A helical minibinder against EspC

The surface of EspC that the binder covered was a long, largely hydrophobic face built from helices, with acidic and basic side chains along its margins. The target is the excreted virulence factor EspC (type VII ESX, diderm) from Propionibacteriales, and the sequence used may be just one domain of it.

Target sequence: MSKRVSPEEIRASATELEKVADRLDDEFDAFLNRVYDIGPAAGEAEMVGQVVGSGLDEAEVVVIEAVESVVDGLHWFVEALRIMADTYEAAEDQNVQHVEEAWPGD

Starting binder: SDDDDGDDDDLREELRRLARALRTIARKAQVAQATLEEMGASDDPSELVSLSGRVISEAEELIDEVEAFAS

A model of the two together, with the target as the first chain:
């Protein structure tokens, strides 16, 4: 049987996941700067443009795109965990689960 | 040429491996979001929390690899 988790444990997992997402983003930026002399960019498209313009090949572009996808996906996972924790905590506070069952229907 | 596999080939192979691992983690995160959207408030979140732990571990391994490339 899986261990039952509390809202606090769910939030701790979300915080750890967020830290990992931020660390991955930071470490990858440092890697690009040190190995390829690619500076900070406003976003993925600008960063890929710097790589392509420098003559680096497909492998570097693929990694840059993958990192962006991971960071974005991890932030969605963090939000999912936090929503679940909020839902459980609200139910314990005698707030009915009003959002899920009474929403406006659009 | 065709047999040439100097330092650039080694780096290219490592970058492709990193990209595949990164994409696997991203897909797991997207699965977690889809799972939450299907779950109700009364469902047990234990599997979602377990998936997050596996994603954290895999991401930390990738961070270590990225640091090695930067050194």
């Amino acid at each position: 049987m899986s261990k039952r988790v509390s809202p606090e444990e769910i939030r701790a997992s979300a915080t750890e996941l967020e830290k990992v997402a931020d660390r991955l983003d930071d470490e990858f930026d440092a890697f690009l700067n040190r190995v390829y002399d690619i500076g900070p960019a406003a976003g993925e498209a600008e960063m890929v443009g710097q790589v392509v313009g420098s003559g680096l090949d497909e492998a570097e572009v693929v990694v840059i795109e993958a990192v962006e996808s991971v960071v974005d996906g991890l932030h969605w996972f963090v939000e999912a965990l936090r929503i679940m924790a909020d839902t459980y905590e609200a139910a314990e506070d005698q707030n009915v689960q009003h959002v899920e069952e009474a929403w406006p229907g659009d | 040429s065709d047999d040439d596999d100097g330092d650039d080939d080694d780096l290219r192979e490592e970058l492709r491996r990193l990209a595949r691992a990164l994409r696997t983690i991203a897909r797991k995160a997207q699965v977690a979001q889809a799972t939450l959207e299907e779950m109700g408030a009364s469902d047990d979140p234990s599997e979602l929390v377990s998936l997050s732990g596996r994603v954290i571990s895999e991401a930390e391994e990738l961070i270590d690899e990225v640091e090695a490339f930067a050194s």

The 71-residue binder laid two helices along this face. The first ran past target V63, V70, F77 and M84, and the second came back past target I10, V20, L24 and F31. All structures and effects on binding described here were calculated, and none was measured. Each round made one substitution in the binder and compared it with the baseline, the best design up to that point.

Round 1 tried Q33L in the first helix, where the glutamine lay against target W76. The predicted effect was negative, and the variant could not be placed reliably on the target. Leucine might seem a natural partner for tryptophan, but the site may have needed a side chain that could also face water.

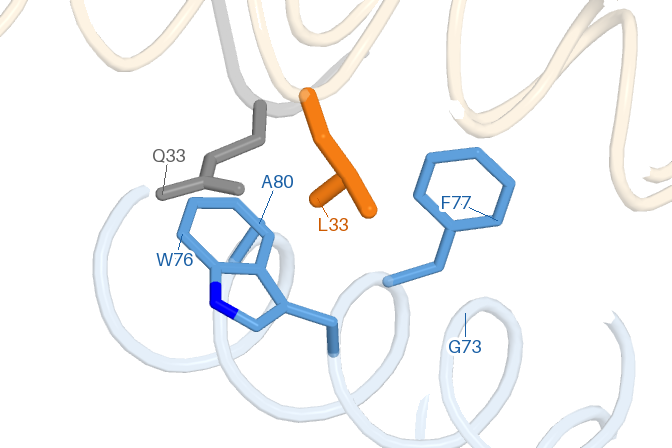
Q33L near target G73, W76, F77 and A80, with the old side chain in gray, the new one in orange and target residues in blue. These views use one predicted model apiece and draw its polar contacts as dashes; the text counts only contacts that most of the models share.

In round 2, S52K replaced a small second-helix residue that touched target F77. Predicted binding was reduced, and no dependable binding mode emerged. A long, charged lysine was probably hard to accommodate against a hydrophobic surface.

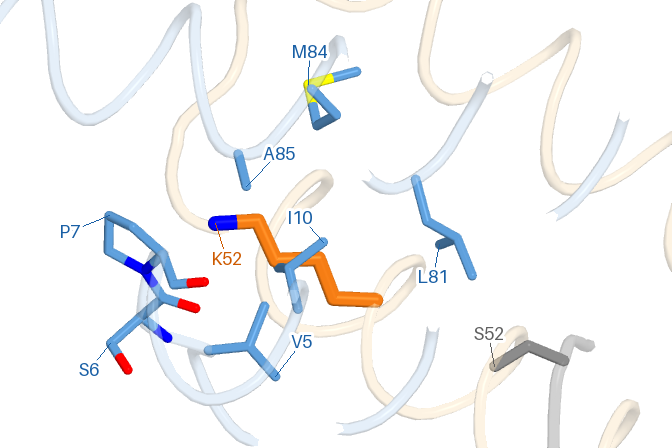
S52K overlaid on the baseline pose, with target I10, L81 and M84 among the residues drawn.

Round 3 tested P45L at the start of the second helix, where proline nestled against target I10, M84 and Y88. The variant underperformed in silico, with its position on EspC uncertain. Proline suits the first turn of a helix, and leucine may have kept the hydrophobic character while losing that backbone restraint.

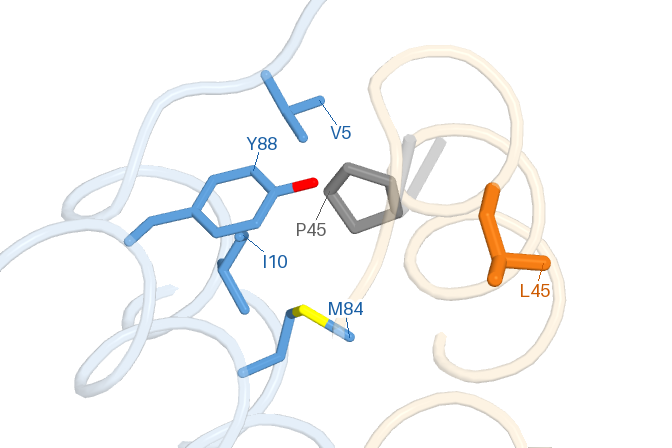
P45L overlaid on the baseline pose beside target V5, I10, M84 and Y88.

A41I, in round 4, enlarged an alanine at the end of the first helix that only grazed target T87 and Y88. This was predicted to be deleterious, and the complex was poorly defined. There may have been too little room for a larger side chain where the binder turned back on itself.

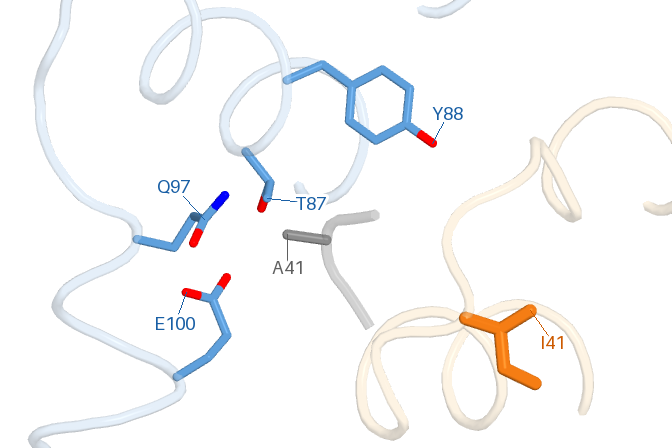
A41I superimposed on the baseline pose near target T87, Y88, Q97 and E100.

Round 5 returned to the proline that met target I10, M84 and Y88, this time with P45D. The substitution was expected to hurt binding, and it gave no trustworthy arrangement. Aspartate is often comfortable at the start of a helix, but here it would have lost the ring and brought a charge to a nonpolar patch.

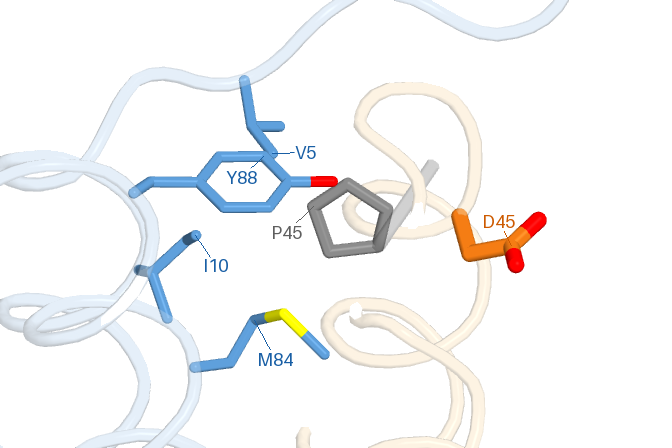
P45D superimposed on the baseline pose beside target V5, I10, M84 and Y88.

Round 6 made I25K in the first helix, where isoleucine rested on target V70. The predicted effect was negative, with no clear placement of the binder. Burying lysine's charge against a valine would be costly, which is a plausible explanation.

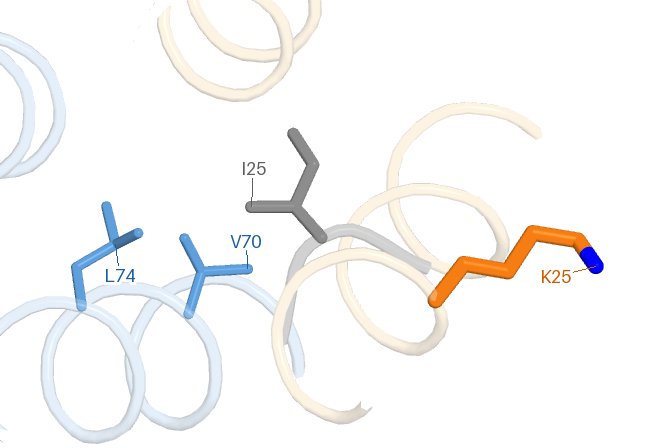
I25K overlaid on the baseline pose next to target V70 and L74.

In round 7, V55R changed a second-helix valine that leaned on target F77. Predicted binding was reduced, and the docking became unreliable. Arginine can stack on aromatic rings, but it was probably too long and too polar for this spot.

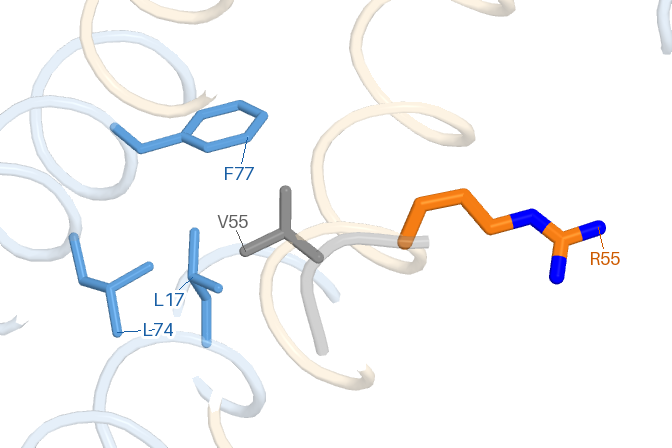
V55R laid onto the baseline pose among target L17, L74 and F77.

Round 8 tried A41Y, again at the alanine that brushed target T87 and Y88. It underperformed in silico and yielded no convincing complex. With isoleucine and tyrosine both disfavored, the simplest inference was that the turn did not tolerate bulk.

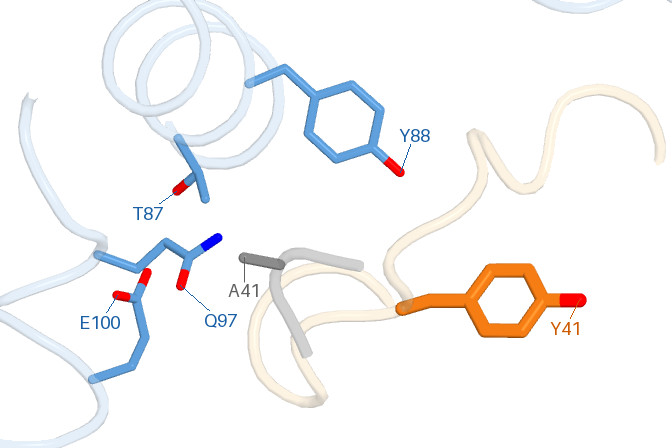
A41Y laid onto the baseline pose near target T87, Y88, Q97 and E100.

The substitution in round 9 was I56E, at a second-helix isoleucine that contacted target E16, L17 and V20. It was predicted to be deleterious, leaving the binder's position in doubt. Glutamate would have removed hydrophobic cover from target L17 and V20 and set a negative charge close to that of target E16.

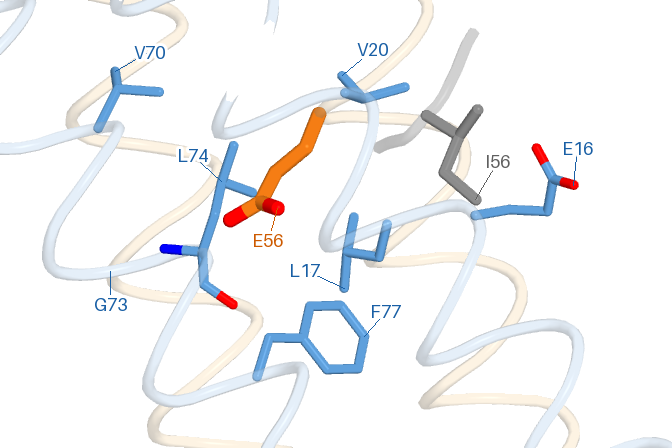
I56E overlaid on the baseline pose, with target E16, L17 and V20 among the residues drawn.

Round 10 introduced A26V in the first helix, where alanine touched target V70. This was expected to hurt, and no pose could be assigned with confidence. Valine branches right next to the backbone and forms helices less readily than alanine, and either property could have mattered.

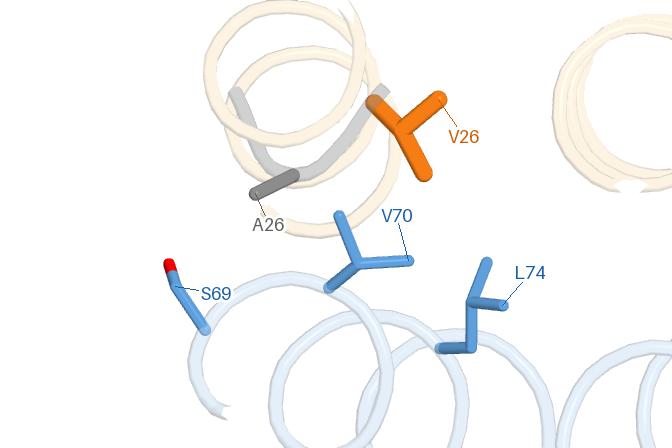
A26V superimposed on the baseline pose beside target S69, V70 and L74.

In round 11, P45F put an aromatic ring in place of the proline against target I10, M84 and Y88. The predicted effect was negative, again without a well-defined complex. Aliphatic, acidic and aromatic replacements had now fared alike, suggesting that proline's own compact shape and rigidity were what counted.

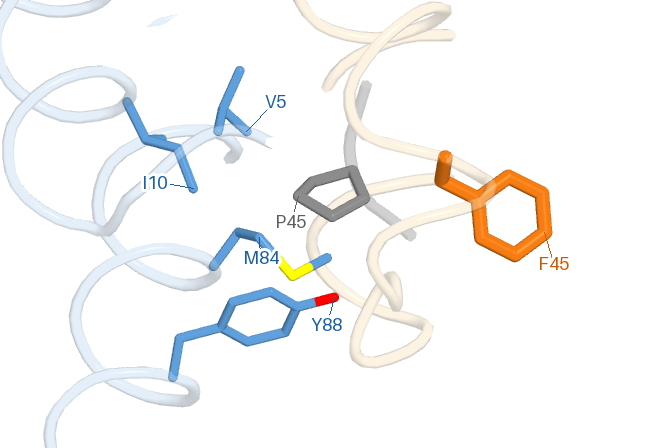
P45F laid onto the baseline pose beside target V5, I10, M84 and Y88.

Round 12 tried A26Y at the alanine facing target V70. Predicted binding was greatly improved, and the variant became the baseline. The tyrosine lay against both S69 and V70 of the target, while binder L48 gained a contact with target M84. Unlike valine, tyrosine carries its bulk farther from the backbone, which may have let it spread over the target helix without crowding its own.

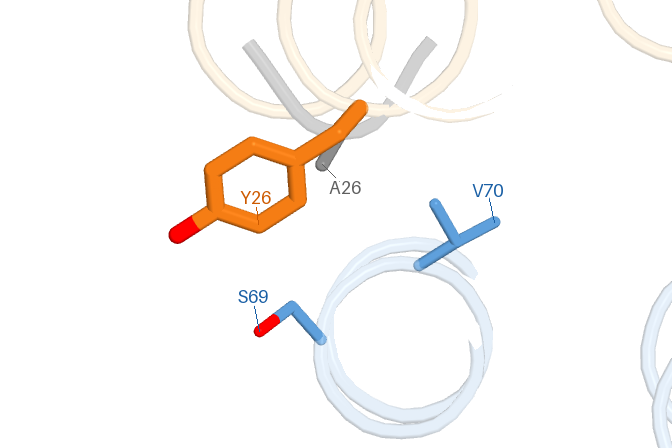
A26Y with target S69 and V70.

Round 13 made V66L near the end of the second helix, where valine sat against target F28 and F31. The variant underperformed the new baseline in silico and was not kept. Leucine reached the same phenylalanines, but binder L22 and L62 lost touch with target F28, and binder Q33 with target W76. The longer side chain may have propped the surfaces apart.

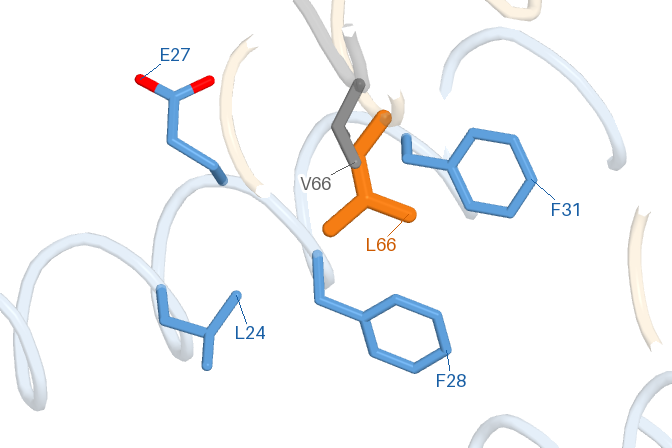
V66L among target L24, E27, F28 and F31.

In round 14, S46A removed a hydroxyl from the start of the second helix, where serine made only glancing contact with target V5. The predicted effect was strongly positive, and this substitution joined A26Y in the baseline. The alanine settled against target V5, and the binder shifted on the surface. Binder E14, L18 and L22 picked up target I38, V35 and F31, respectively, while binder L15 left target F31, A59 and V63. Alanine favors helices and is a better partner for valine than serine is, though that local gain does not readily explain so wide a rearrangement.

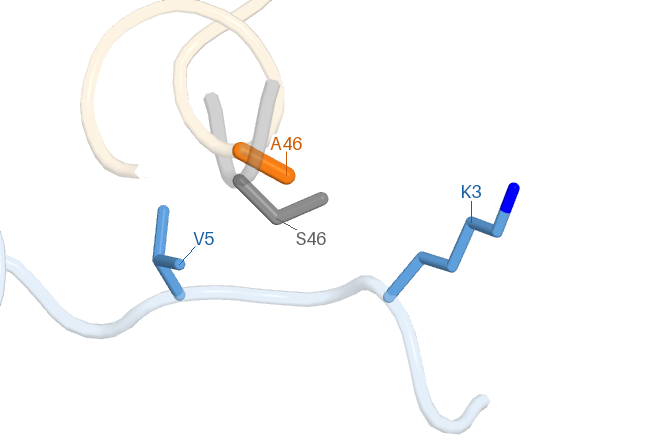
S46A beside target K3 and V5.

Round 15 tested R12F early in the first helix. This arginine had formed a salt bridge with target D57 in the starting design, but by now it lay against target V51. Predicted binding was essentially unchanged, so the arginine stayed. Phenylalanine contacted target V48 instead, apparently trading one peripheral contact for another of similar value.

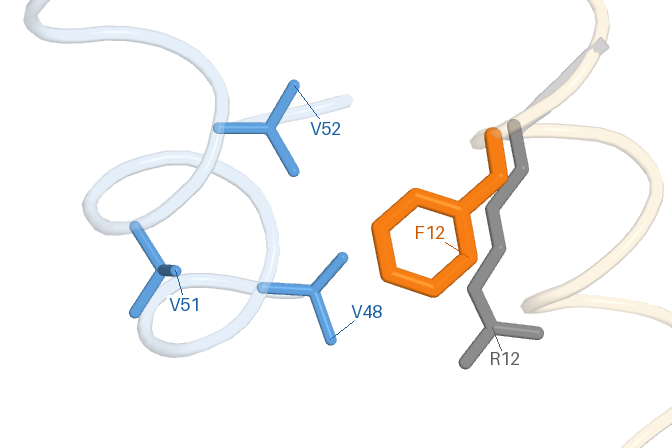
R12F near target V48, V51 and V52.

E67R, in round 16, reversed the charge of a second-helix glutamate that sat against the like-charged target E27. The substitution was predicted to be neutral and was not carried forward. Arginine formed a salt bridge with target E27 but also came close to the positive target R23, and binder A46 and V49 lost contact with target V5. The gains and losses may simply have canceled.

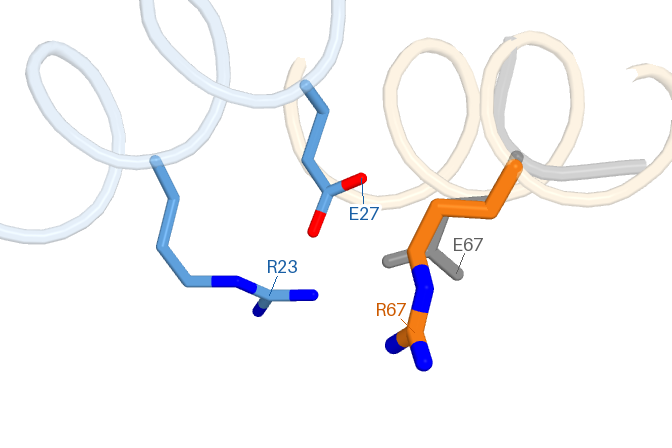
E67R with target R23 and E27.

Round 17 tried L15V, shortening a first-helix leucine that rested on target V48. The variant performed about as well as the baseline in silico, and the leucine was retained. Valine only skimmed target V52 and L56, which suggests that close packing at this position contributed little in the shifted pose.

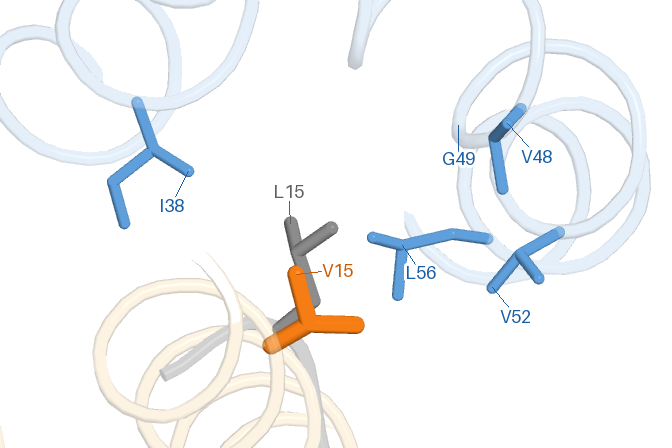
L15V among target I38, V48, G49, V52 and L56.

The best design overall carried A26Y and S46A, and its predicted binding was greatly improved over the start, with a confidently modelled interface. In its final pose, binder Y26 lay against target V62, V63 and A66, and binder Q33 formed a hydrogen bond with target S69.

Final binder: SDDDDGDDDDLREELRRLARALRTIYRKAQVAQATLEEMGASDDPAELVSLSGRVISEAEELIDEVEAFAS

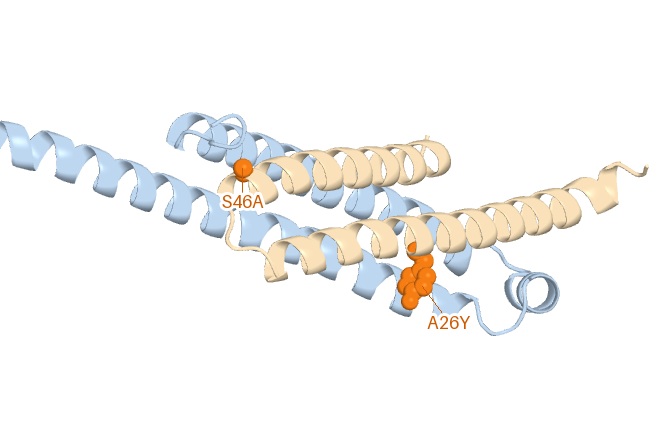
The whole final complex, with the target in pale blue, the binder in pale orange and the side chains that differ from the start as orange spheres.

For this target, the predictions favor a continuous nonpolar face across both binder helices. In the final model, binder L18, L22 and I25 covered the region of target F31, V35 and V63, binder L36 and M39 met target F77, and binder V55, I56, I63 and V66 followed target L74, L17, L24 and F28. Most of those contacts were not probed in that pose. The preferences seen in the substitutions were for tyrosine rather than alanine or valine at binder position 26, alanine rather than serine at 46, proline at 45, alanine at 41, glutamine rather than leucine at 33, and valine rather than leucine at 66.

The predictions argue against charges at binder positions 25, 45, 52, 55 and 56, and against bulk at the turn between the helices, although these trends came from the starting design, before the pose moved. Binder positions 12, 15 and 67 each tolerated the one change tried, and neither an aromatic ring at 12 nor a salt bridge at 67 brought a predicted gain.